Client: The target is a GCN5 family acetyltransferase from Streptomyces.

Target sequence: MIETERLLLRPLHVSDVDVFVELHADPQVNRFVGSFSREQALERLTVIERQWAERGHGLCAIELKSSGEFIGRSGLQYWEQFDEVELGWTLRADQWGHGYATEAAQACLEWGFATLDDDYFTALMRPGNEASVRVAERLGFAPRREDHLQGRPVTVYAVDRPANLPAY

Starting minibinder sequence: KYYRPILDSPAEREEFARLFREANEKLMERLAAEGVENGSEADQEAAQEMILAIGRENGFKVVETFDWFR

Here is the predicted structure of the unmutated complex.
């Protein structure tokens, strides 16, 4: 559980399948991250749960402290293809404009460097995702390389562990 | 069409990631030299074939998957 000023972040579970599908069903939200059938969402959430069990980190549900409402997802997920840990964030469209994405992602980033051994974390950006690029830049990410994820082009942004935090 | 390897151990994950990074760097160098535009159909097809080739040449099981990011 990660707590911020306004948000609680908790591990996603397969019981979150309906809110997970609903989050990604909105065309404004799924433009760069795609959408899920219920079966696909269960498969994805099973992978997320396994990462939490095996690695001690993964994607979180974002809940508003004031209402308990699910508003999105953020967290640190492992990509086997790259052997790298990615920071991601996705909010419901009706929750945009309040700084919640940056707040959640910053807390995940701080938690990740405090808890994990990784020398850096990535953020994978599909072409044209300017809003997410702005969030990444505010968090200190910079472009590191061009690559492909599942055959699709991505720009890999990354942020290095701050020099004043020891690597474990 | 999207493909992913089945990787059951830390050693397999580490080896695939190394092979993928090396192959992708060479692919991008070759496509740039040939003037192939990033994100084009030709780029995407080449990247998918690369995943299949790594699996075939190194004994990884590769399966079809669906498109999801972040």

All structures and outcomes here come from computation and are not experimental measurements.

What does p.Leu7Phe/p.Gly39Ser do to the binder?

Consultant: Computed binding goes down. These loop replacements add an aromatic ring and remove a flexible glycine, but neither this variant nor the start has a reliable position on the target, so contacts cannot explain the result. The start remains the running best.

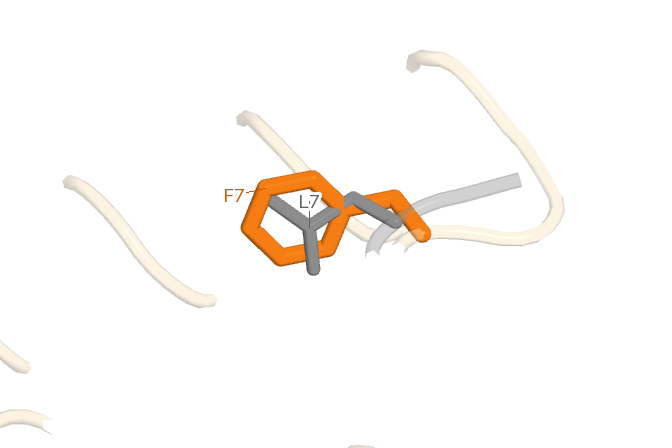
Close-up of p.Leu7Phe with the old binder overlaid on the new pose, the old side chain gray and the new one orange; target residues, otherwise blue, are too distant to be drawn. Only one of the repeated predictions is pictured each time, with dashes for its possible hydrogen bonds; the text counts only contacts that most of the models share.

Client: What about p.Tyr2Gln/p.Asp43Pro?

Consultant: That pair is expected to hurt and is dropped. The binder's first strand loses a ring, and its second helix receives a proline. Proline can disturb a helix, though without a dependable pose that is only a guess.

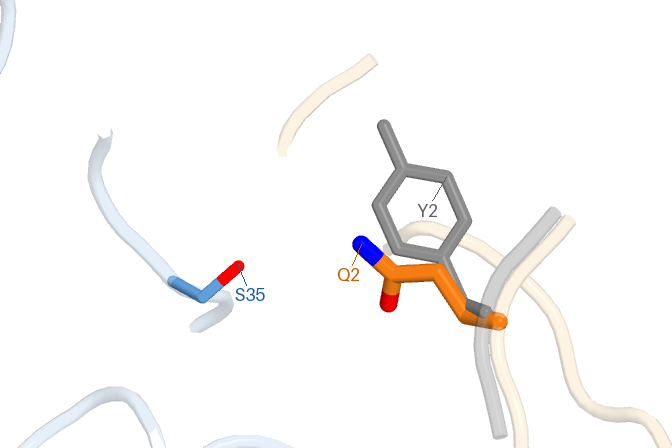
The p.Tyr2Gln site near target Ser35, with the old binder overlaid on the new pose.

Client: And p.Phe66Arg/p.Phe69Ile?

Consultant: The modelled interaction gets weaker. Two aromatic residues in the binder's C-terminal loop give way to a charged side chain and a branched aliphatic one. Placement remains uncertain, so no particular contact can be blamed. Both phenylalanines stay.

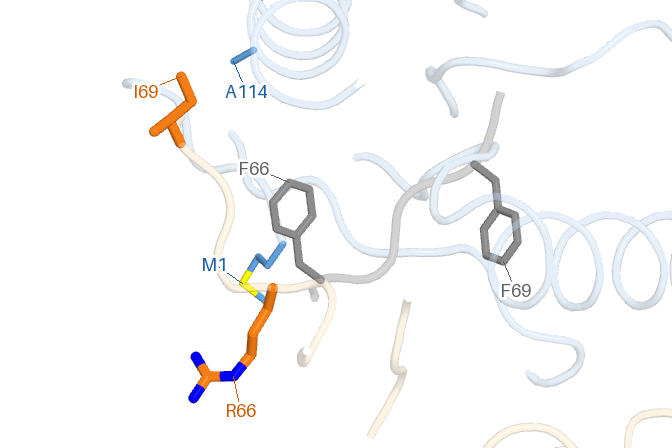
The p.Phe66Arg/p.Phe69Ile sites with target Met1 and Ala114, the old binder overlaid on the new pose.

Client: How does p.Phe66Tyr fare?

Consultant: Computed binding is essentially unchanged. Tyrosine keeps the ring and adds a hydroxyl, and it only grazes target Gln40, Glu43 and Gln150, apparently too lightly to matter. The start is still the running best.

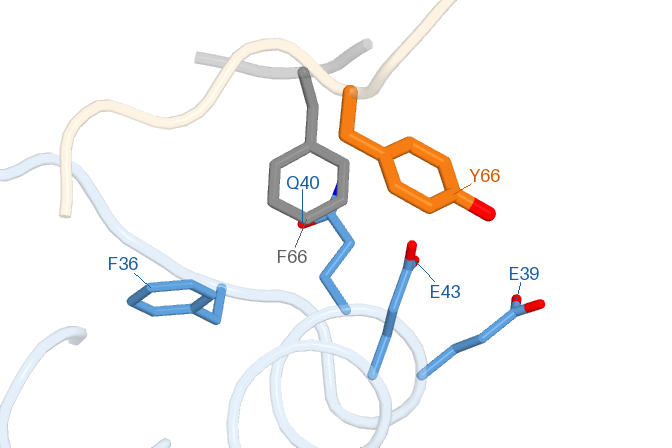
Close-up of p.Phe66Tyr with target Phe36, Glu39, Gln40 and Glu43.

Client: What happens with p.Arg13Met/p.Asn38Asp?

Consultant: Computed binding goes down, so neither is kept. The binder loses a positive charge in its first helix and gains a negative one in a loop. There is no trustworthy pose to show which matters.

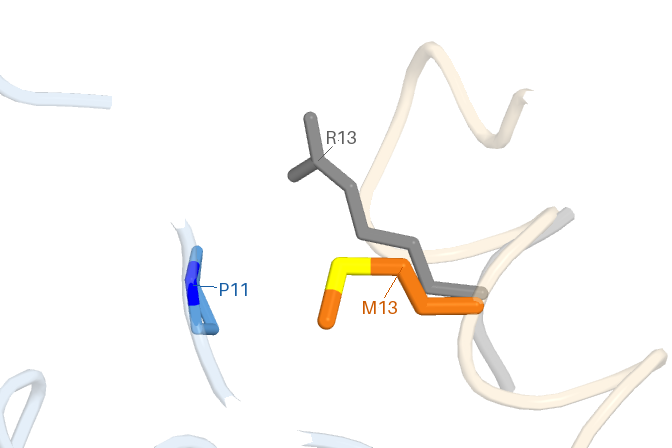
The p.Arg13Met site near target Pro11, with the old binder overlaid on the new pose.

Client: What does p.Ala47Leu do?

Consultant: It is expected to hurt, and alanine stays. Leucine adds bulk to the binder's second helix, where room may be limited, but the placement is too uncertain to confirm that.

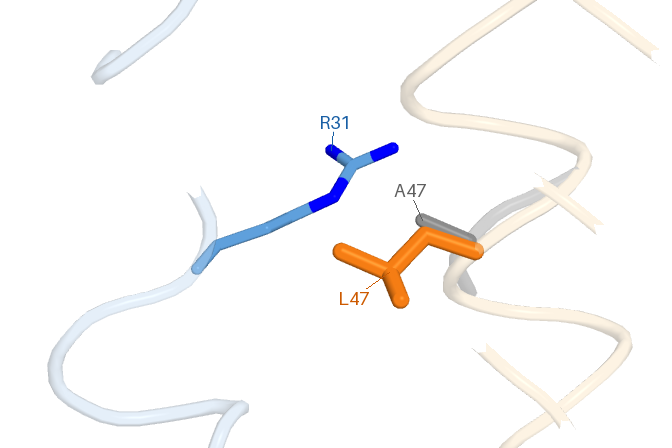
The p.Ala47Leu site near target Arg31, with the old binder overlaid on the new pose.

Client: And p.Glu14Asp/p.Arg21Leu?

Consultant: The modelled interaction gets weaker. In the binder's first helix, an acidic side chain shortens and a basic one turns hydrophobic. Again there are no reliable contacts to interpret, and the running best is unchanged.

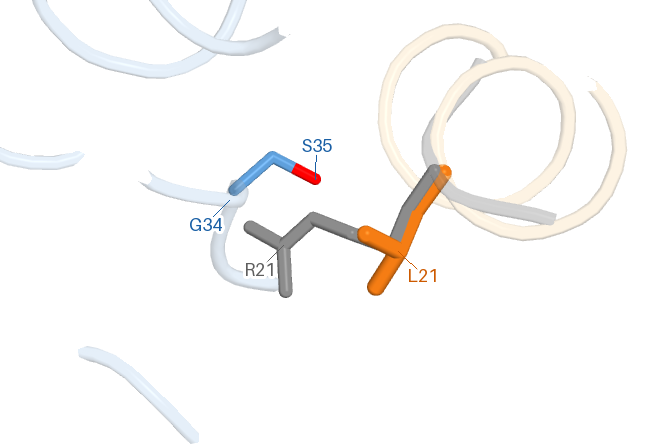
The p.Arg21Leu site near target Gly34 and Ser35, with the old binder overlaid on the new pose.

Client: What about p.Phe20Tyr?

Consultant: Computed binding goes up, making this the running best. The binder now has a defined position, with Tyr20 of its first helix resting against target Gln81, Phe82 and Asp147. It hydrogen-bonds to target Gln81, Asp147 and the backbone of His148. The hydroxyl is the only addition, so it probably supplies polar anchoring that phenylalanine cannot.

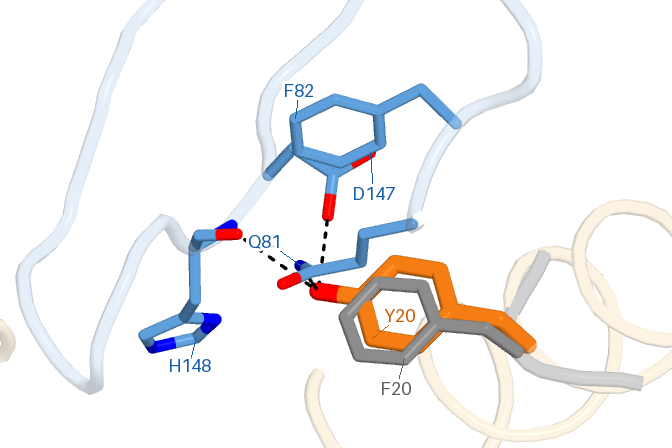
Close-up of p.Phe20Tyr with target Gln81, Phe82, Asp147 and His148.

Client: On that background, how does p.Glu14Lys/p.Asp43Ala fare?

Consultant: The modelled interaction gets stronger, and both replacements carry forward. Binder position 14 only brushes target Asp83 before and after, though lysine may suit that acidic neighbour better. Binder Asp43 contacts and hydrogen-bonds to target His148, whereas Ala43 merely skims target Gly151.

Elsewhere, binder Arg4 and Pro5 settle against target Glu80, with Arg4 forming a salt bridge. Binder Phe16 loses contact with target Gln81, and binder Tyr20 loses its hydrogen bonds to target Gln81 and Asp147. The gains seem to outweigh the losses, but neither replacement can take the credit alone.

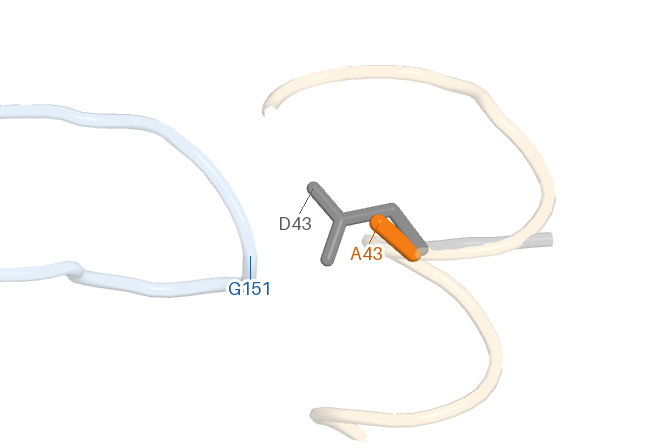
The p.Asp43Ala site near target Gly151, with the old binder overlaid on the new pose.

Client: What happens with p.Phe16Ser?

Consultant: Computed binding goes down sharply. Phe16, in the binder's first helix, lies against target Glu80, while serine finds no lasting contact. The pose shifts: binder Asn24 loses its hydrogen bond to the target His148 backbone, binder Phe66 trades target Val47 for Phe36, and binder Phe69 leaves target Arg152. The large ring probably helps seat the whole binder, and it stays.

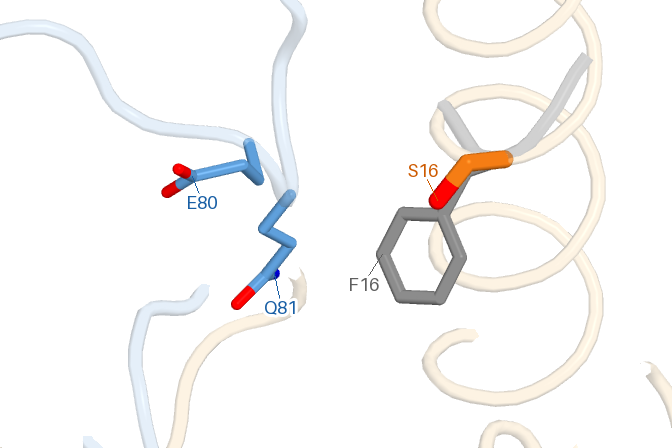
Close-up of p.Phe16Ser with target Glu80 and Gln81.

Client: And p.Phe66Lys/p.Phe69Tyr?

Consultant: This step is expected to hurt badly and is not kept. In the running best, binder Phe66 leans on target Arg44 and Val47, and binder Phe69 on target Arg126, Arg152 and Val154. The variant can no longer be placed reliably. Added charge and polarity may disrupt that packing, but the two effects cannot be separated.

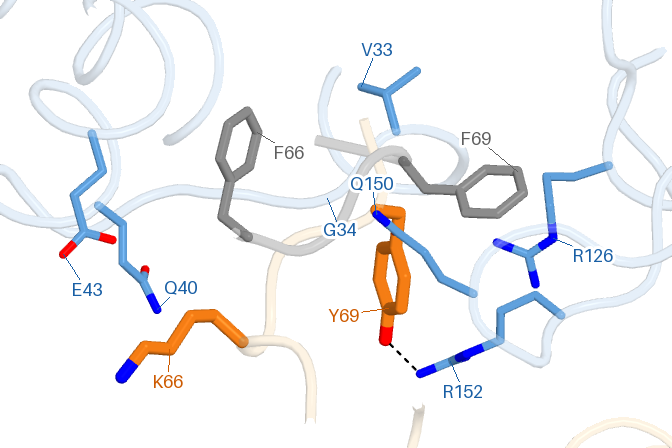
Close-up of p.Phe66Lys/p.Phe69Tyr with target residues including Gln40, Glu43, Arg126 and Arg152.

Client: What does p.Asn38Pro/p.Trp68Phe do?

Consultant: The modelled interaction gets much stronger, and this becomes the running best. At binder loop position 38, proline gives up asparagine's hydrogen bond to target His148 but keeps contact with target Pro153. In the binder's C-terminal loop, Trp68 lies against target Trp79 and Gln150, whereas Phe68 sits on target Arg44 and Val47. Binder Phe66 moves from target Val47 to Gln40.

Proline may stiffen its loop, and the smaller ring may let the tail fit better, but the gain belongs to the pair.

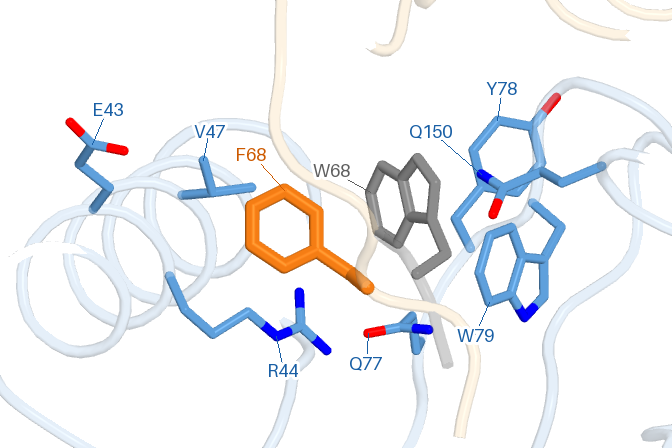
Close-up of p.Trp68Phe with target residues including Arg44, Val47, Trp79 and Gln150.

Client: How does p.Phe66Arg fare by itself?

Consultant: Computed binding goes down, so phenylalanine stays. Either side chain contacts target Gln40, but with arginine the salt bridge from binder Asp67 to target Arg152 disappears. A positive charge next door may compete for that aspartate or reshape the loop.

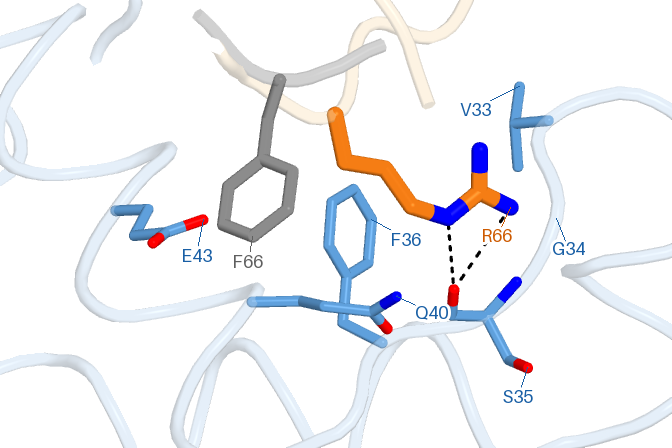
Close-up of p.Phe66Arg with target residues including Phe36, Gln40 and Glu43.

Client: What about p.Ala47Ile?

Consultant: The modelled interaction gets far weaker. Both side chains meet target Gln150, but contacts fail along the binder's first helix: Ala17 leaves target Asp83, Tyr20 leaves target Phe82, and Asn24 loses its hydrogen bond to the target His148 backbone. Extra bulk plausibly wedges the surfaces apart, which would also fit the earlier leucine result. Alanine is retained.

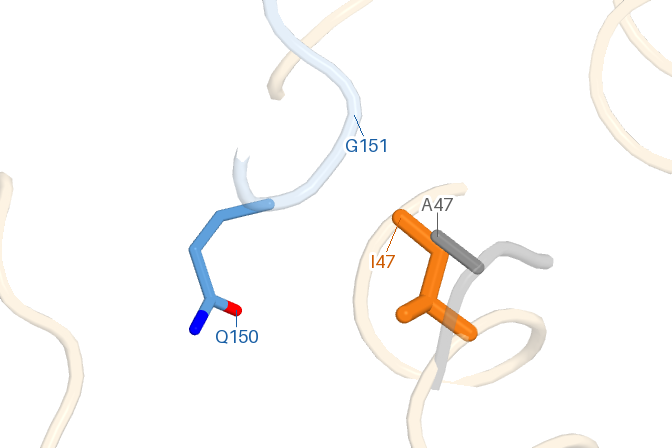
Close-up of p.Ala47Ile with target Gln150 and Gly151.

Client: And p.Arg13Lys/p.Phe69Glu?

Consultant: Computed binding goes down steeply, and neither is kept. Binder Lys13 behaves like the arginine, touching target Tyr78 near the like charge of target Arg55. Binder Phe69, however, nestles among target Trp79, Leu124, Arg126, Leu149, Arg152 and Val154, while glutamate only skims target Phe32, Val33 and Gly34. Binder Asp67 also loses its salt bridge. A carboxylate's poor match to that largely hydrophobic patch is the likelier cause, though it is not isolated.

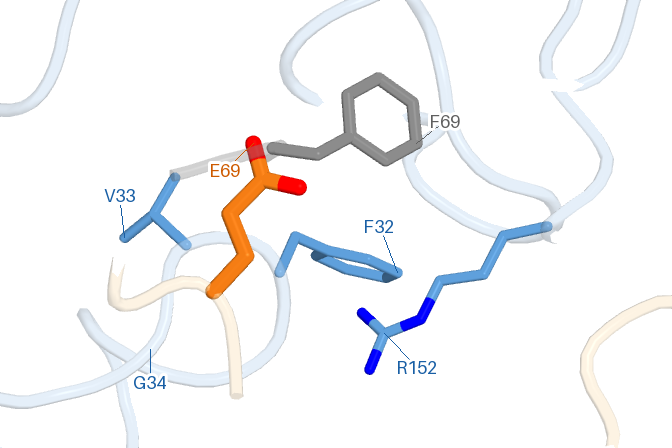
The p.Phe69Glu site with target Phe32, Val33, Gly34 and Arg152, the old binder overlaid on the new pose.

Client: What happens with p.Pro38His/p.Asp67Phe?

Consultant: The pair is expected to hurt, so the running best stands. Binder His38 contacts and hydrogen-bonds to target His148, replacing proline's contact with target Pro153. Binder Phe67 exchanges the salt bridge to target Arg152 for packing against target Trp79, Leu149 and Gln150. Binder Gln48 also gains a hydrogen bond to target Gln150, and binder Phe68 reaches target Phe36. These additions apparently fail to repay the lost charge pair, the lost loop rigidity, or both.

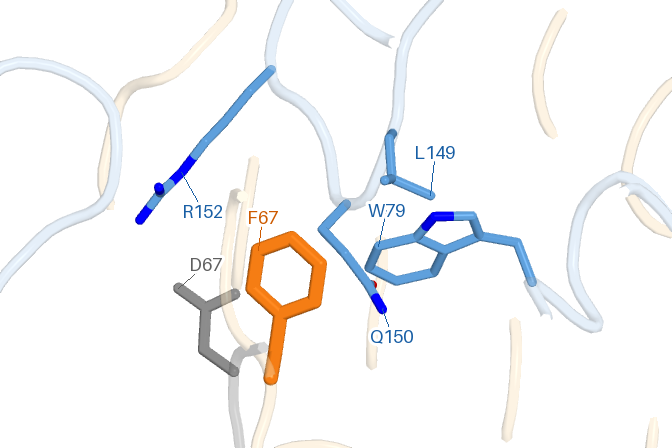
Close-up of p.Asp67Phe with target Trp79, Leu149, Gln150 and Arg152.

Client: What does p.Arg13Tyr/p.Phe69Trp do?

Consultant: The modelled interaction gets much weaker, and the pair is dropped. Binder Tyr13 keeps contact with target Tyr78 and removes the like charge near target Arg55. Binder Trp69 still meets target Trp79, Leu124, Leu149 and Val154, but no longer Arg126 or Arg152. Binder Arg70 gains a hydrogen bond to the target Leu124 backbone, while binder Phe66 leaves target Gln40. The larger ring may displace the loop, although a cost at position 13 cannot be excluded.

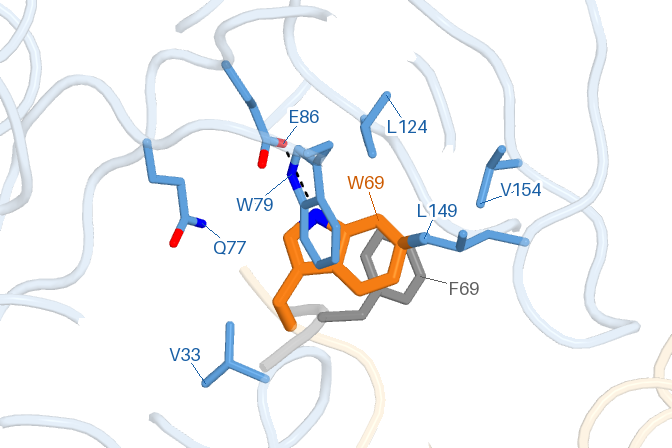
Close-up of p.Phe69Trp with target residues including Trp79, Leu124, Leu149 and Val154.

Client: Which design comes out best overall?

Consultant: The one carrying p.Glu14Lys/p.Phe20Tyr/p.Asn38Pro/p.Asp43Ala/p.Trp68Phe. Its computed binding is far above that of the start, and its interface is predicted with confidence.

Final sequence: KYYRPILDSPAERKEFARLYREANEKLMERLAAEGVEPGSEAAQEAAQEMILAIGRENGFKVVETFDFFR

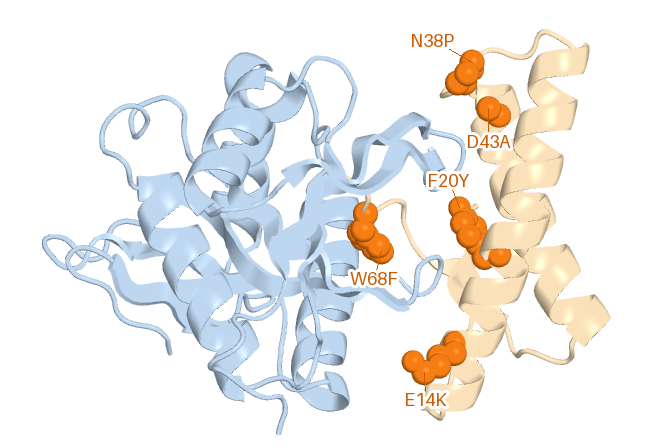
The whole final complex, with the target pale blue, the binder pale orange and side chains that differ from the start shown as orange spheres.

Client: What does this target want from a binder?

Consultant: In the binder's first helix, the predictions favor a large ring at 16 against target Glu80, and tyrosine at 20 against target Gln81 and Phe82. That tyrosine is the only gain traced to a single replacement, and it joins binder Asn24 in hydrogen-bonding to the target His148 backbone. Nearby, binder Arg4 pairs with target Glu80.

In the binder's C-terminal loop, they favor phenylalanine at 69 in the patch around target Trp79, Leu124, Leu149 and Val154, although that position is never varied alone. They also favor phenylalanine at 68 against target Arg44 and Val47, an acid at 67 for target Arg152, and an aromatic residue at 66. Binder position 47, facing target Gln150, does best small. Support for binder Lys14, Pro38, Ala43, Asp67 and Phe68 comes from paired replacements.

The predictions disfavor shrinking binder position 16 to serine, enlarging 47, placing a positive charge at 66, or changing the size or polarity of 69. Extra contacts at one site are no guarantee of stronger computed binding, so judge each replacement by what happens across the whole interface.